# Reading a Nanobody Interface One Mutation at a Time

The target is UPF0235 protein CLIBASIA_00580 from Liberibacter asiaticus, the bacterium associated with citrus greening disease. The sequence used here may be only one domain of it.

Target sequence: MCNVIVRLIPNAKKSGIASLEIPKDTSDTIHMKIKVTATPQKGKANKAMLAMLAKKLALSKSSLRMLSKQSSPLKIIYIDKDCKEITELLQNNDSLTL

The binder is a nanobody, a single antibody domain that reaches its target mostly through three loops, CDR1, CDR2 and CDR3. Residues are numbered sequentially along each chain shown.

Starting binder sequence: QVQLQESGGGLVQAGGSLRLSCAASGRGFRIPVMGWYRQAPGKERELVATIVSPSYAQYADSVRGRFTIARDNAKNTVYLQMNSLNPEDTAVYYCNARAVSISTLEPYSYWGQGTQVTVSS

Modelled complex:
């Protein structure tokens, strides 16, 4: 399992994962900065973020569980897949936009 | 079902300290997120701090540098160390757990009964 902590940046010119950080002292958590072109209103940015993650990880959207409130500045996504597997998938698929 | 038991509230003078505790119990759940919220009279409940298992913490701006959230993951127990308390910290403090069913992956939010913190000037 993995707890993905996301800083979501809406209204970006291009969608993508802008950064990926793995804390040394935890195996259950990864940190991401994610840009989406969608606006923040009406949960559009959250929906775009989840769709992009699901696609990049080759998972169904139902495999991603958002644990944070919709309006929370900290997005917390629970994925029933190890953080190492998630990191390898994202790095191997050239999914990072830096 | 997840049950939350809070303790550690009370009356303290301004500049003082308190430590809140909240133990989560229940079978068949993982609890990735625990946190503290507070509600002062006539105000909406607001976030104080959250901790994502095992140790990632976030704080409201109003408490950053004064409050520390910590978690004993083996016991599913979260703590809030509150230092340099001021009268504006007076509120009912609620423990929150964001749980996931192991069998279905369905998310749930559970709340404690609340514990009163009163800071006198």
């Amino acid at each position: 399992m993995c707890n993905v902590i996301v800083r979501l940046i809406p209204n970006a010119k291009k969608s993508g994962i802008a950064s990926l950080e793995i804390p040394k002292d935890t195996s259950d958590t990864i940190h991401m900065k994610i840009k989406v072109t969608a606006t923040p209103q009406k949960g559009k940015a959250n929906k775009a973020m989840l769709a992009m993650l699901a696609k990049k990880l080759a998972l169904s959207k139902s495999s991603l569980r958002m644990l944070s409130k919709q309006s929370s500045p900290l997005k917390i996504i629970y994925i029933d897949k190890d953080c190492k597997e998630i990191t390898e998938l994202l790095q191997n698929n050239d999914s990072l936009t830096l | 079902q997840v049950q939350l038991q809070e303790s550690g509230g009370g009356l303290v003078q301004a500049g003082g300290s308190l430590r809140l505790s909240c133990a989560a119990s229940g079978r068949g759940f993982r609890i990735p997120v625990m946190g503290w919220y507070r509600q002062a009279p006539g105000k909406e409940r607001e976030l104080v701090a959250t901790i994502v298992s095992p140790s990632y913490a976030q704080y409201a701006d109003s408490v950053r540098g004064r409050f520390t959230i910590a978690r004993d993951n083996a016991k599913n127990t979260v703590y809030l160390q509150m230092n340099s308390l001021n009268p504006e910290d007076t509120a009912v403090y609620y423990c929150n757990a964001r749980a996931v069913s192991i069998s279905t992956l369905e998310p749930y939010s559970y709340w404690g009964q609340g514990t009163q913190v009163t800071v006198s000037s």

Every structure and every binding effect described here was computed, not measured in a laboratory.

In the starting model, the nanobody sits on a mixed surface. Target residues Asn3, Ile5, His31, Leu67, Leu74, Ile76 and Tyr78 offer mostly greasy or aromatic contacts, while target Arg65, Lys69 and Asp80 add charge. Binder CDR2 covers the Ile5 and Leu74 side, CDR3 covers the Arg65 side, and CDR1 lies against Leu67, Ile76 and Tyr78.

Each variant below was built from the best design so far. A variant predicted to be better became the new best; any other was dropped.

## Pro32→Ile + Leu105→Met

Binder Pro32, in CDR1, rested against target Leu67 and Tyr78. Binder Leu105, in CDR3, touched target Asp80 and made a hydrogen bond to target Arg65 through its backbone. With both mutations in place, the variant was predicted to be worse than the best design so far. The model could not place either new side chain reliably, so the contacts do not explain the loss, and the two mutations cannot be separated.

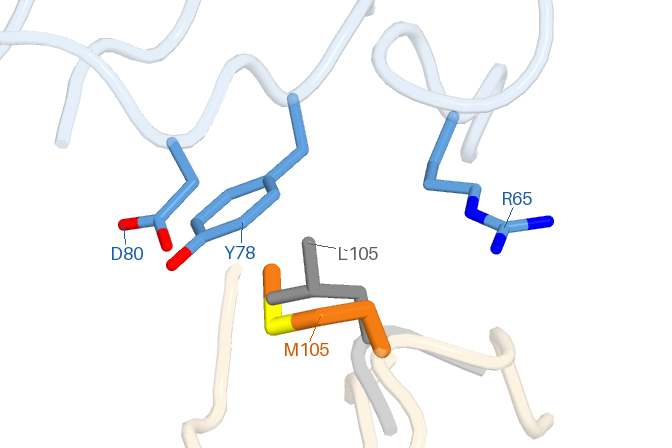
Leu105→Met, laid onto the earlier design's pose, near target Arg65, Tyr78 and Asp80, with the old side chain in gray, the new one in orange and the target's residues in blue. Throughout, dashed lines are the polar contacts of just the one model drawn; only those that persist from model to model count as bonds in the text.

## Thr50→Asn + Tyr56→His

Both positions belong to binder CDR2. Thr50 had no lasting contact with the target, whereas Tyr56 lay against target Ile5, His31 and Leu74. In terms of binding the target, this pair presumably made the binder inferior to the best design so far. No dependable position emerged for either new residue. One plausible factor is that histidine is smaller and more polar than tyrosine, which suits a partly greasy patch less well.

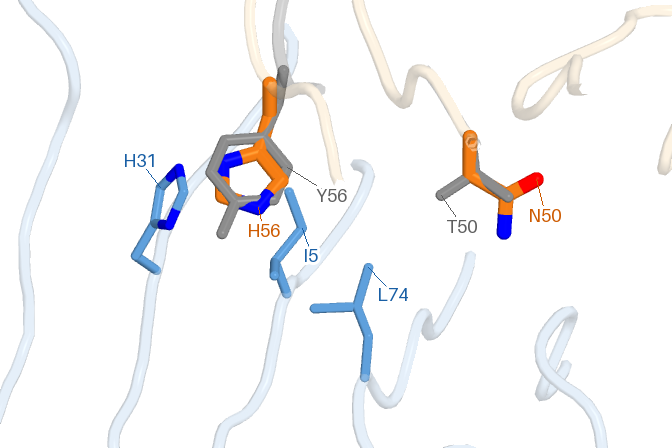
Tyr56→His and Thr50→Asn, laid onto the earlier design's pose, with target Ile5, His31 and Leu74.

## Val52→Phe + Ser53→Gly

Binder Val52, in CDR2, was nestled against target Asn3, Ile5 and Ile76. Its neighbor Ser53 made only slight contact with target Asn3, Asp28 and Thr29. The variant was expected to come out far behind the best design so far. Its new contacts could not be modelled with confidence. Phenylalanine is much bulkier than valine, so crowding may have contributed, but the glycine was present too.

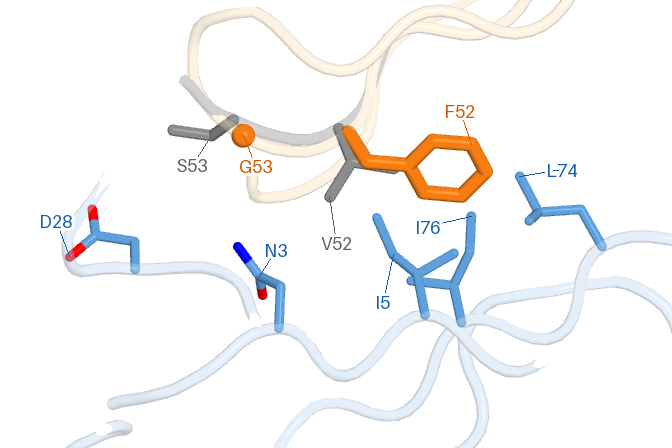
Val52→Phe and Ser53→Gly, laid onto the earlier design's pose, with target Asn3, Ile5, Asp28, Leu74 and Ile76.

## Arg30→Tyr + Val52→Met

Binder Arg30, in CDR1, formed a hydrogen bond to target Tyr78 and a salt bridge with target Asp80. Val52 still held its place against target Asn3, Ile5 and Ile76. Predicted binding went down with the two mutations together. The new side chains had no well-defined placement in the model. Tyrosine carries no positive charge to pair with Asp80, which may account for part of the drop.

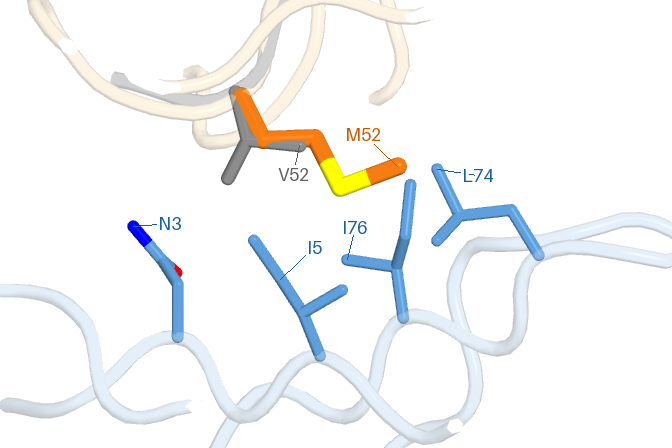
Val52→Met, laid onto the earlier design's pose, with target Asn3, Ile5, Leu74 and Ile76.

## Pro32→Gly + Val52→Thr

This variant altered CDR1 and CDR2 of the binder at once. Pro32 contacted target Leu67 and Tyr78, and Val52 contacted target Asn3, Ile5 and Ile76. By prediction, the mutated binder held on to the target much more loosely than the best design so far did. Where the new residues would sit remained unclear. Both mutations remove greasy surface, since glycine has no side chain and threonine is more polar than valine, and that probably hurt.

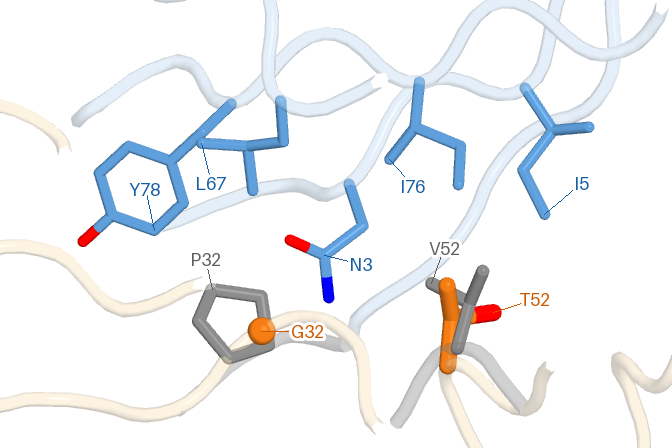
Val52→Thr and Pro32→Gly, laid onto the earlier design's pose, with target Asn3, Ile5, Leu67, Ile76 and Tyr78.

## Tyr56→His + Val100→Met

Here Tyr56→His returned with a different partner. Binder Tyr56 touched target Ile5, His31 and Leu74, while Val100, in CDR3, touched target Leu67 and Tyr78. The result was a weaker predicted hit than the best design so far. The model offered no firm view of the new contacts. Histidine at position 56 has now appeared in two losing pairs, which is suggestive, though neither pair tested it alone.

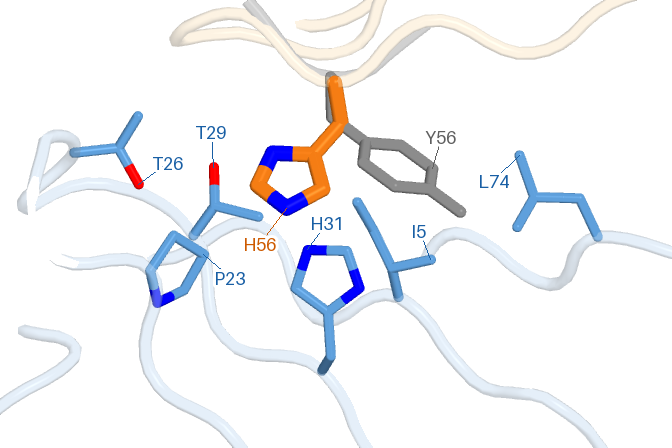
Tyr56→His, laid onto the earlier design's pose, with target Ile5, Pro23, Thr26, Thr29, His31 and Leu74.

## Arg30→Leu + Gln58→Ile

Binder Arg30 supplied the hydrogen bond to target Tyr78 and the salt bridge with target Asp80. Gln58, in CDR2, leaned on target Leu74. The pair was predicted to be worse than the best design so far. Neither leucine nor isoleucine could be positioned with confidence. Leucine cannot replace arginine's charge opposite Asp80, a likely cost that any greasy contact gained elsewhere did not visibly repay.

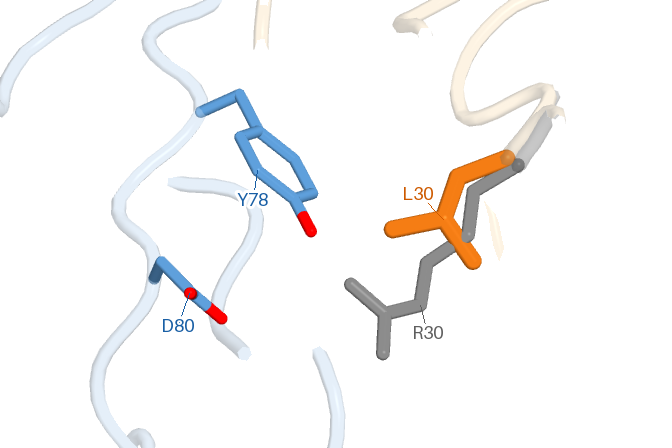
Arg30→Leu, laid onto the earlier design's pose, with target Tyr78 and Asp80.

## Arg98→Tyr + Glu106→Thr

Both mutations fell in binder CDR3. Arg98 sat close to target Lys69, an unfavorable pairing of like charges, and Glu106 formed a salt bridge with target Arg65. Together, the mutations presumably made the binder inferior to the best design so far. The modelled pose was too uncertain to show what replaced those contacts. Threonine is uncharged, so losing the attraction to Arg65 may have outweighed any relief near Lys69.

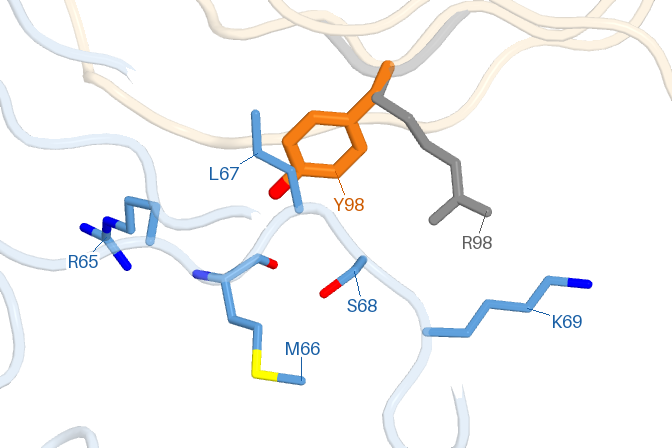
Arg98→Tyr, laid onto the earlier design's pose, with target Arg65, Met66, Leu67, Ser68 and Lys69.

## Arg98→Ser + Leu105→Lys

Arg98 was again replaced, removing its positive charge from the neighborhood of target Lys69. Alongside it, binder Leu105 gave up a side chain that touched target Asp80, at a position whose backbone bonded to target Arg65. The variant was expected to come out behind the best design so far. Its new contacts were not resolved reliably. Lysine might attract Asp80 but would repel Arg65, so its charge is a mixed fit here.

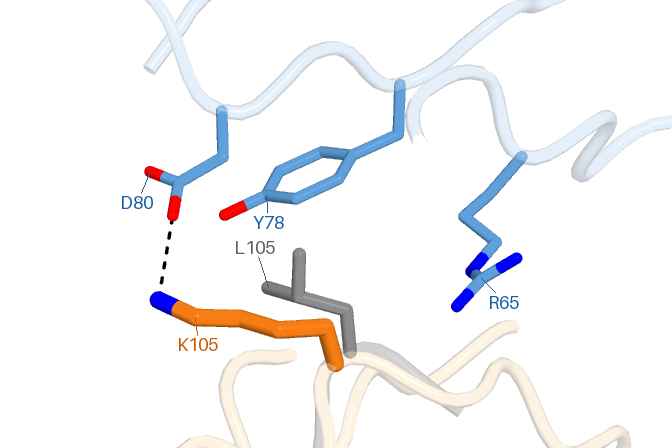
Leu105→Lys, with target Arg65, Tyr78 and Asp80.

## Ser55→Ile + Val100→Tyr

Binder Ser55, in CDR2, made only glancing contact with target Thr26. Val100, in CDR3, lay against target Leu67 and Tyr78. Predicted binding went down once both were mutated. No trustworthy arrangement of the isoleucine or tyrosine emerged. Tyrosine is far larger than valine and may not have fitted the same space, but the isoleucine could equally have been responsible.

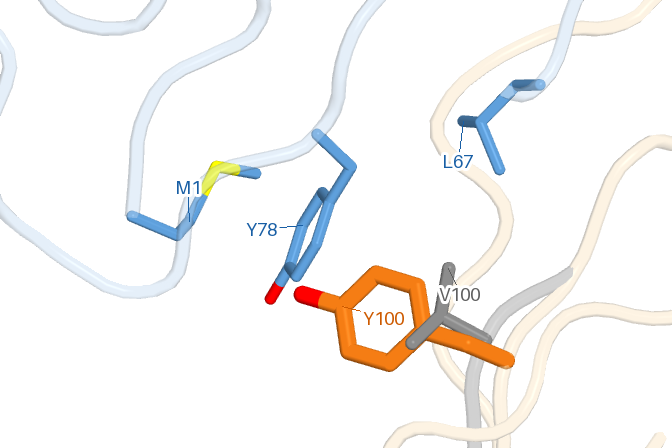
Val100→Tyr, laid onto the earlier design's pose, with target Met1, Leu67 and Tyr78.

## Val33→Ile + Tyr56→Arg

Binder Val33, in CDR1, was packed against target Leu67 and Ile76, and Tyr56 covered target Ile5, His31 and Leu74. With these two mutations, the binder was predicted to hold the target more loosely than the best design so far. The model left the new side chains poorly defined. Arginine brings a charge to a patch that includes Ile5 and Leu74, a probable mismatch; the modest enlargement at position 33 cannot be judged separately.

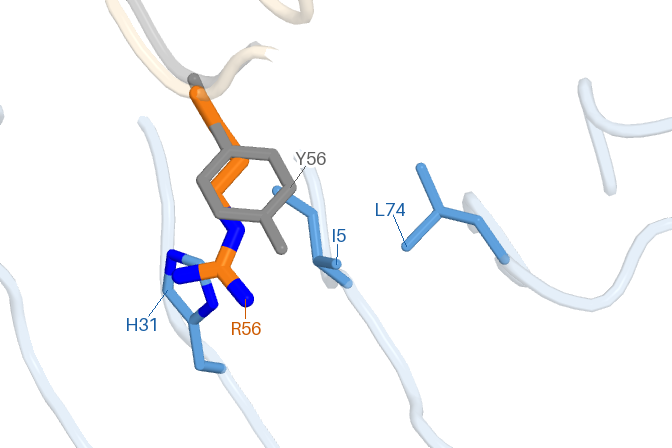
Tyr56→Arg, laid onto the earlier design's pose, with target Ile5, His31 and Leu74.

## Arg30→Met + Glu106→Ser

This variant changed two charged binder residues. Arg30 paired with target Asp80 and bonded to target Tyr78; Glu106 paired with target Arg65. It was a weaker predicted hit than the best design so far. The replacements had no clear modelled placement. Methionine and serine are both uncharged, so the likely reason is the loss of two electrostatic attractions at once.

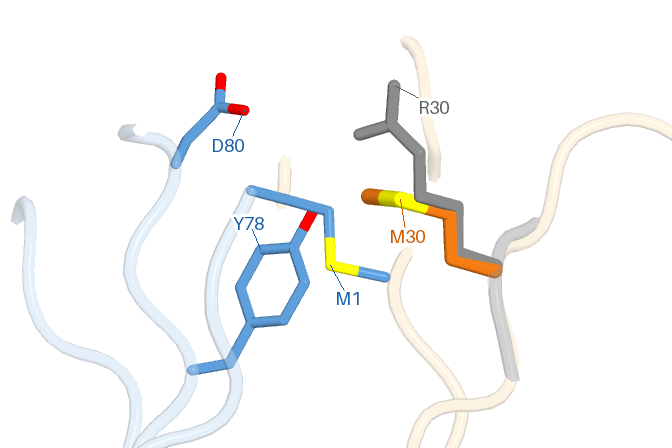
Arg30→Met, laid onto the earlier design's pose, with target Met1, Tyr78 and Asp80.

## Arg30→Val + Leu105→Tyr

Arg30 held its hydrogen bond to target Tyr78 and its salt bridge with target Asp80. Leu105 touched target Asp80 and bonded to target Arg65 through its backbone. The combination was predicted to be worse than the best design so far. Its contacts could not be modelled dependably. Valine removes the charge facing Asp80, which may have hurt, and leaves the effect of tyrosine at position 105 unresolved.

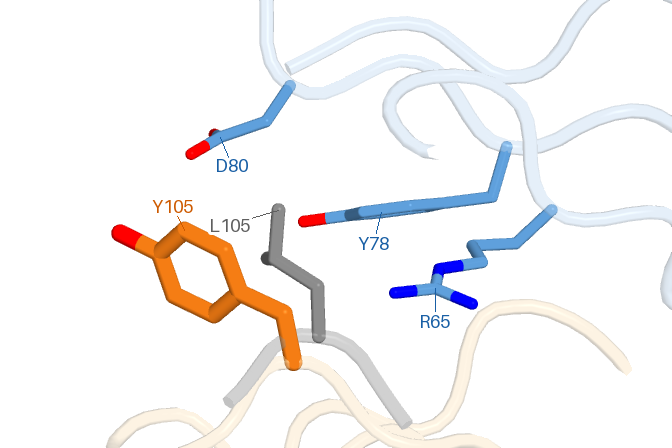
Arg30→Val's partner mutation, Leu105→Tyr, laid onto the earlier design's pose, with target Arg65, Tyr78 and Asp80.

## Val100→Ile + Leu105→Gly

Both mutations were in binder CDR3. Val100 touched target Leu67 and Tyr78, while Leu105 contacted target Asp80 and made its backbone hydrogen bond to target Arg65. In terms of predicted binding, the variant was inferior to the best design so far. The new local arrangement was uncertain. Glycine removes the whole side chain at position 105, a plausible source of lost contact, though isoleucine may have contributed.

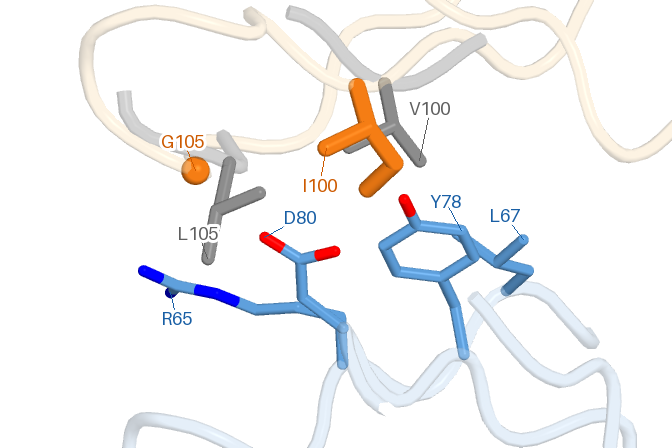
Val100→Ile and Leu105→Gly, with target Arg65, Leu67, Tyr78 and Asp80.

## Gln58→Glu + Arg98→Ile

Binder Gln58 rested against target Leu74, and Arg98 placed its positive charge near that of target Lys69. This variant was expected to come out ahead of the best design so far, and it became the new best. Glu58 kept the contact with Leu74. Ile98 settled against target Leu67, which binder Pro107 now also touched, while Val100 lost its contact there. Replacing a repelled charge with a greasy side chain beside Leu67 is the likeliest benefit, but the pair was not split. Glu58 and Ile98 were carried forward.

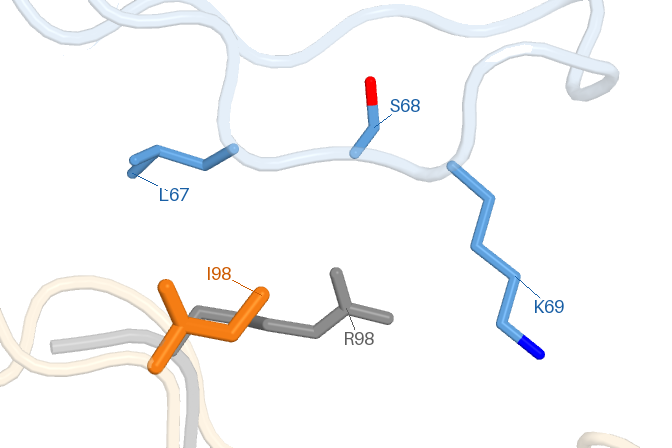
Arg98→Ile, with target Leu67, Ser68 and Lys69.

## Ser53→Gly + Ile98→Val

Binder Ser53 made slight contact with target Asn3 and Thr29, and the newly adopted Ile98 touched target Leu67. Predicted binding stayed about the same, so the best design so far was kept. Gly53 retained the slight contacts, Val98 still met Leu67, and Val100 regained its own contact with that residue. Valine and isoleucine are similar greasy side chains, which fits the small effect.

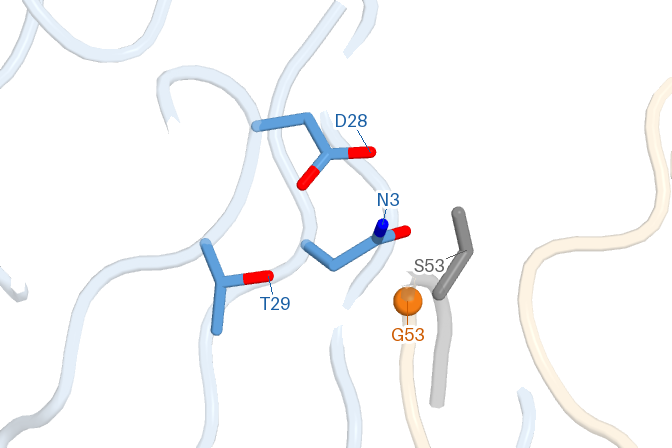
Ser53→Gly, with target Asn3, Asp28 and Thr29.

## Glu58→Leu + Pro107→Trp

Binder Glu58 lay against target Leu74, and Pro107, in CDR3, touched target Leu67. The mutated binder was predicted to hold the target much more loosely than the best design so far did. Neither new side chain had a convincing modelled position. Tryptophan is far bulkier than proline and may have been hard to accommodate, but leucine at position 58 changed at the same time.

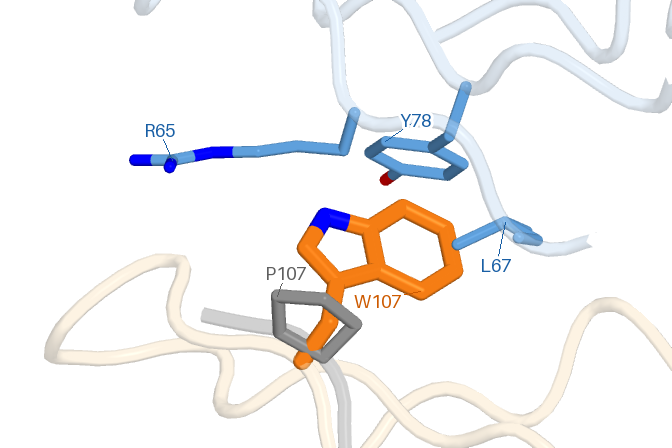
Pro107→Trp, laid onto the earlier design's pose, with target Arg65, Leu67 and Tyr78.

## Glu58→Pro + Leu105→Phe

Glu58 still contacted target Leu74. Leu105 touched target Asp80, with its backbone bonded to target Arg65. The variant was a much stronger predicted hit than the best design so far and replaced it. Phe105 kept the backbone hydrogen bond and now reached target Met1, Ser63, Leu64, Arg65, Tyr78, Ile79 and Asp80. Pro107 gained contact with Arg65, while Pro58 had no steady contact and Arg30 lost its bonds to Tyr78 and Asp80. The large aromatic ring's wider contact probably drove the gain, although proline's share is unknown. Pro58 and Phe105 were carried forward with Ile98.

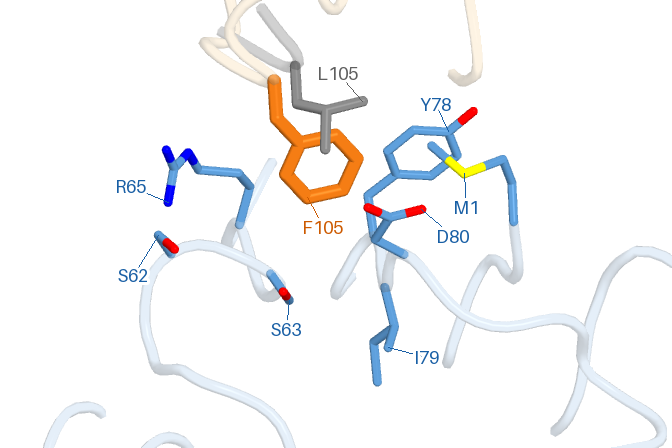
Leu105→Phe, with target Met1, Ser62, Ser63, Arg65, Tyr78, Ile79 and Asp80.

## Pro32→Val + Phe105→Leu

Binder Pro32 contacted target Leu67 and Tyr78, and Phe105 held its broad set of contacts around target Arg65 and Tyr78. The pair was predicted to be far worse than the best design so far. Val32 kept both of Pro32's contacts, but Leu105 retained only Arg65, including the backbone bond, and Asp80. Arg30 recovered its hydrogen bond to Tyr78, and Ser55 gained contacts with target Pro23 and His31, yet Val33 lost Leu67. The smaller side chain at position 105 is the likeliest cause.

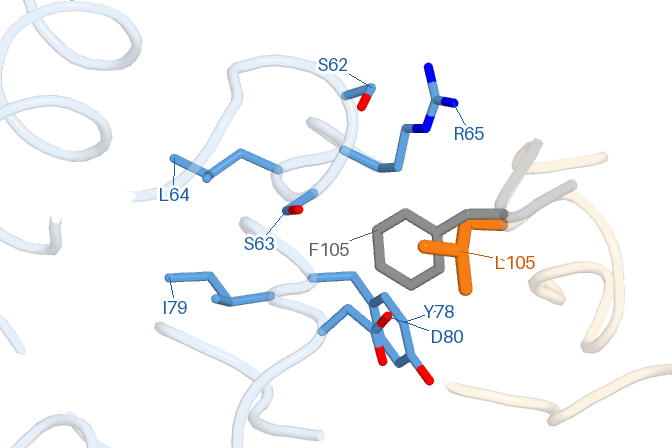
Phe105→Leu, with target Ser62, Ser63, Leu64, Arg65, Tyr78, Ile79 and Asp80.

## The best design overall

The best design overall was the one carrying Gln58→Pro, Arg98→Ile and Leu105→Phe relative to the start. It was predicted to bind far better than the starting design, with moderate confidence in its modelled interface.

Final binder sequence: QVQLQESGGGLVQAGGSLRLSCAASGRGFRIPVMGWYRQAPGKERELVATIVSPSYAPYADSVRGRFTIARDNAKNTVYLQMNSLNPEDTAVYYCNAIAVSISTFEPYSYWGQGTQVTVSS

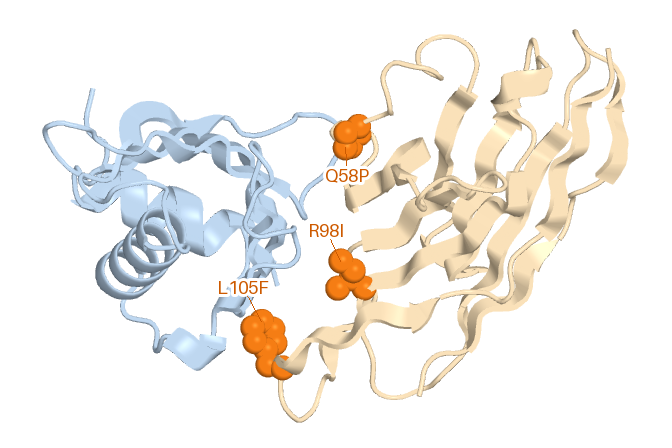
The whole final complex, with the target in pale blue, the binder in pale orange and the side chains that differ from the start shown as orange spheres.

## What this target wants from a binder

The predictions favor a large, greasy aromatic at binder position 105, against target Met1, Leu64, Tyr78 and Ile79. Phenylalanine did best there; methionine, lysine, tyrosine and glycine all appeared in losing pairs, so an aromatic ring alone may not be enough. At position 98, a medium-sized greasy residue is favored beside target Leu67: isoleucine and valine scored alike, while arginine would sit near target Lys69.

Elsewhere, the predictions favor keeping what was there. Val52 and Tyr56 cover the patch around target Ile5, and every replacement tried came in a losing pair. The same holds for Pro32, Val33 and Val100 near target Leu67, and for Pro107. Glu106 is best kept as a negative partner for target Arg65.

Some lessons are looser. Every replacement of Arg30 lost, yet the best design did without its bonds to Tyr78 and Asp80, so its value may depend on its surroundings. Position 58 accepted glutamate and then proline in winning pairs, with no separate test of either. Position 53 appears tolerant of glycine. What to avoid, on this evidence, is positive charge near Lys69, a shrunken side chain at position 105, and polar or oversized substitutes for Val52.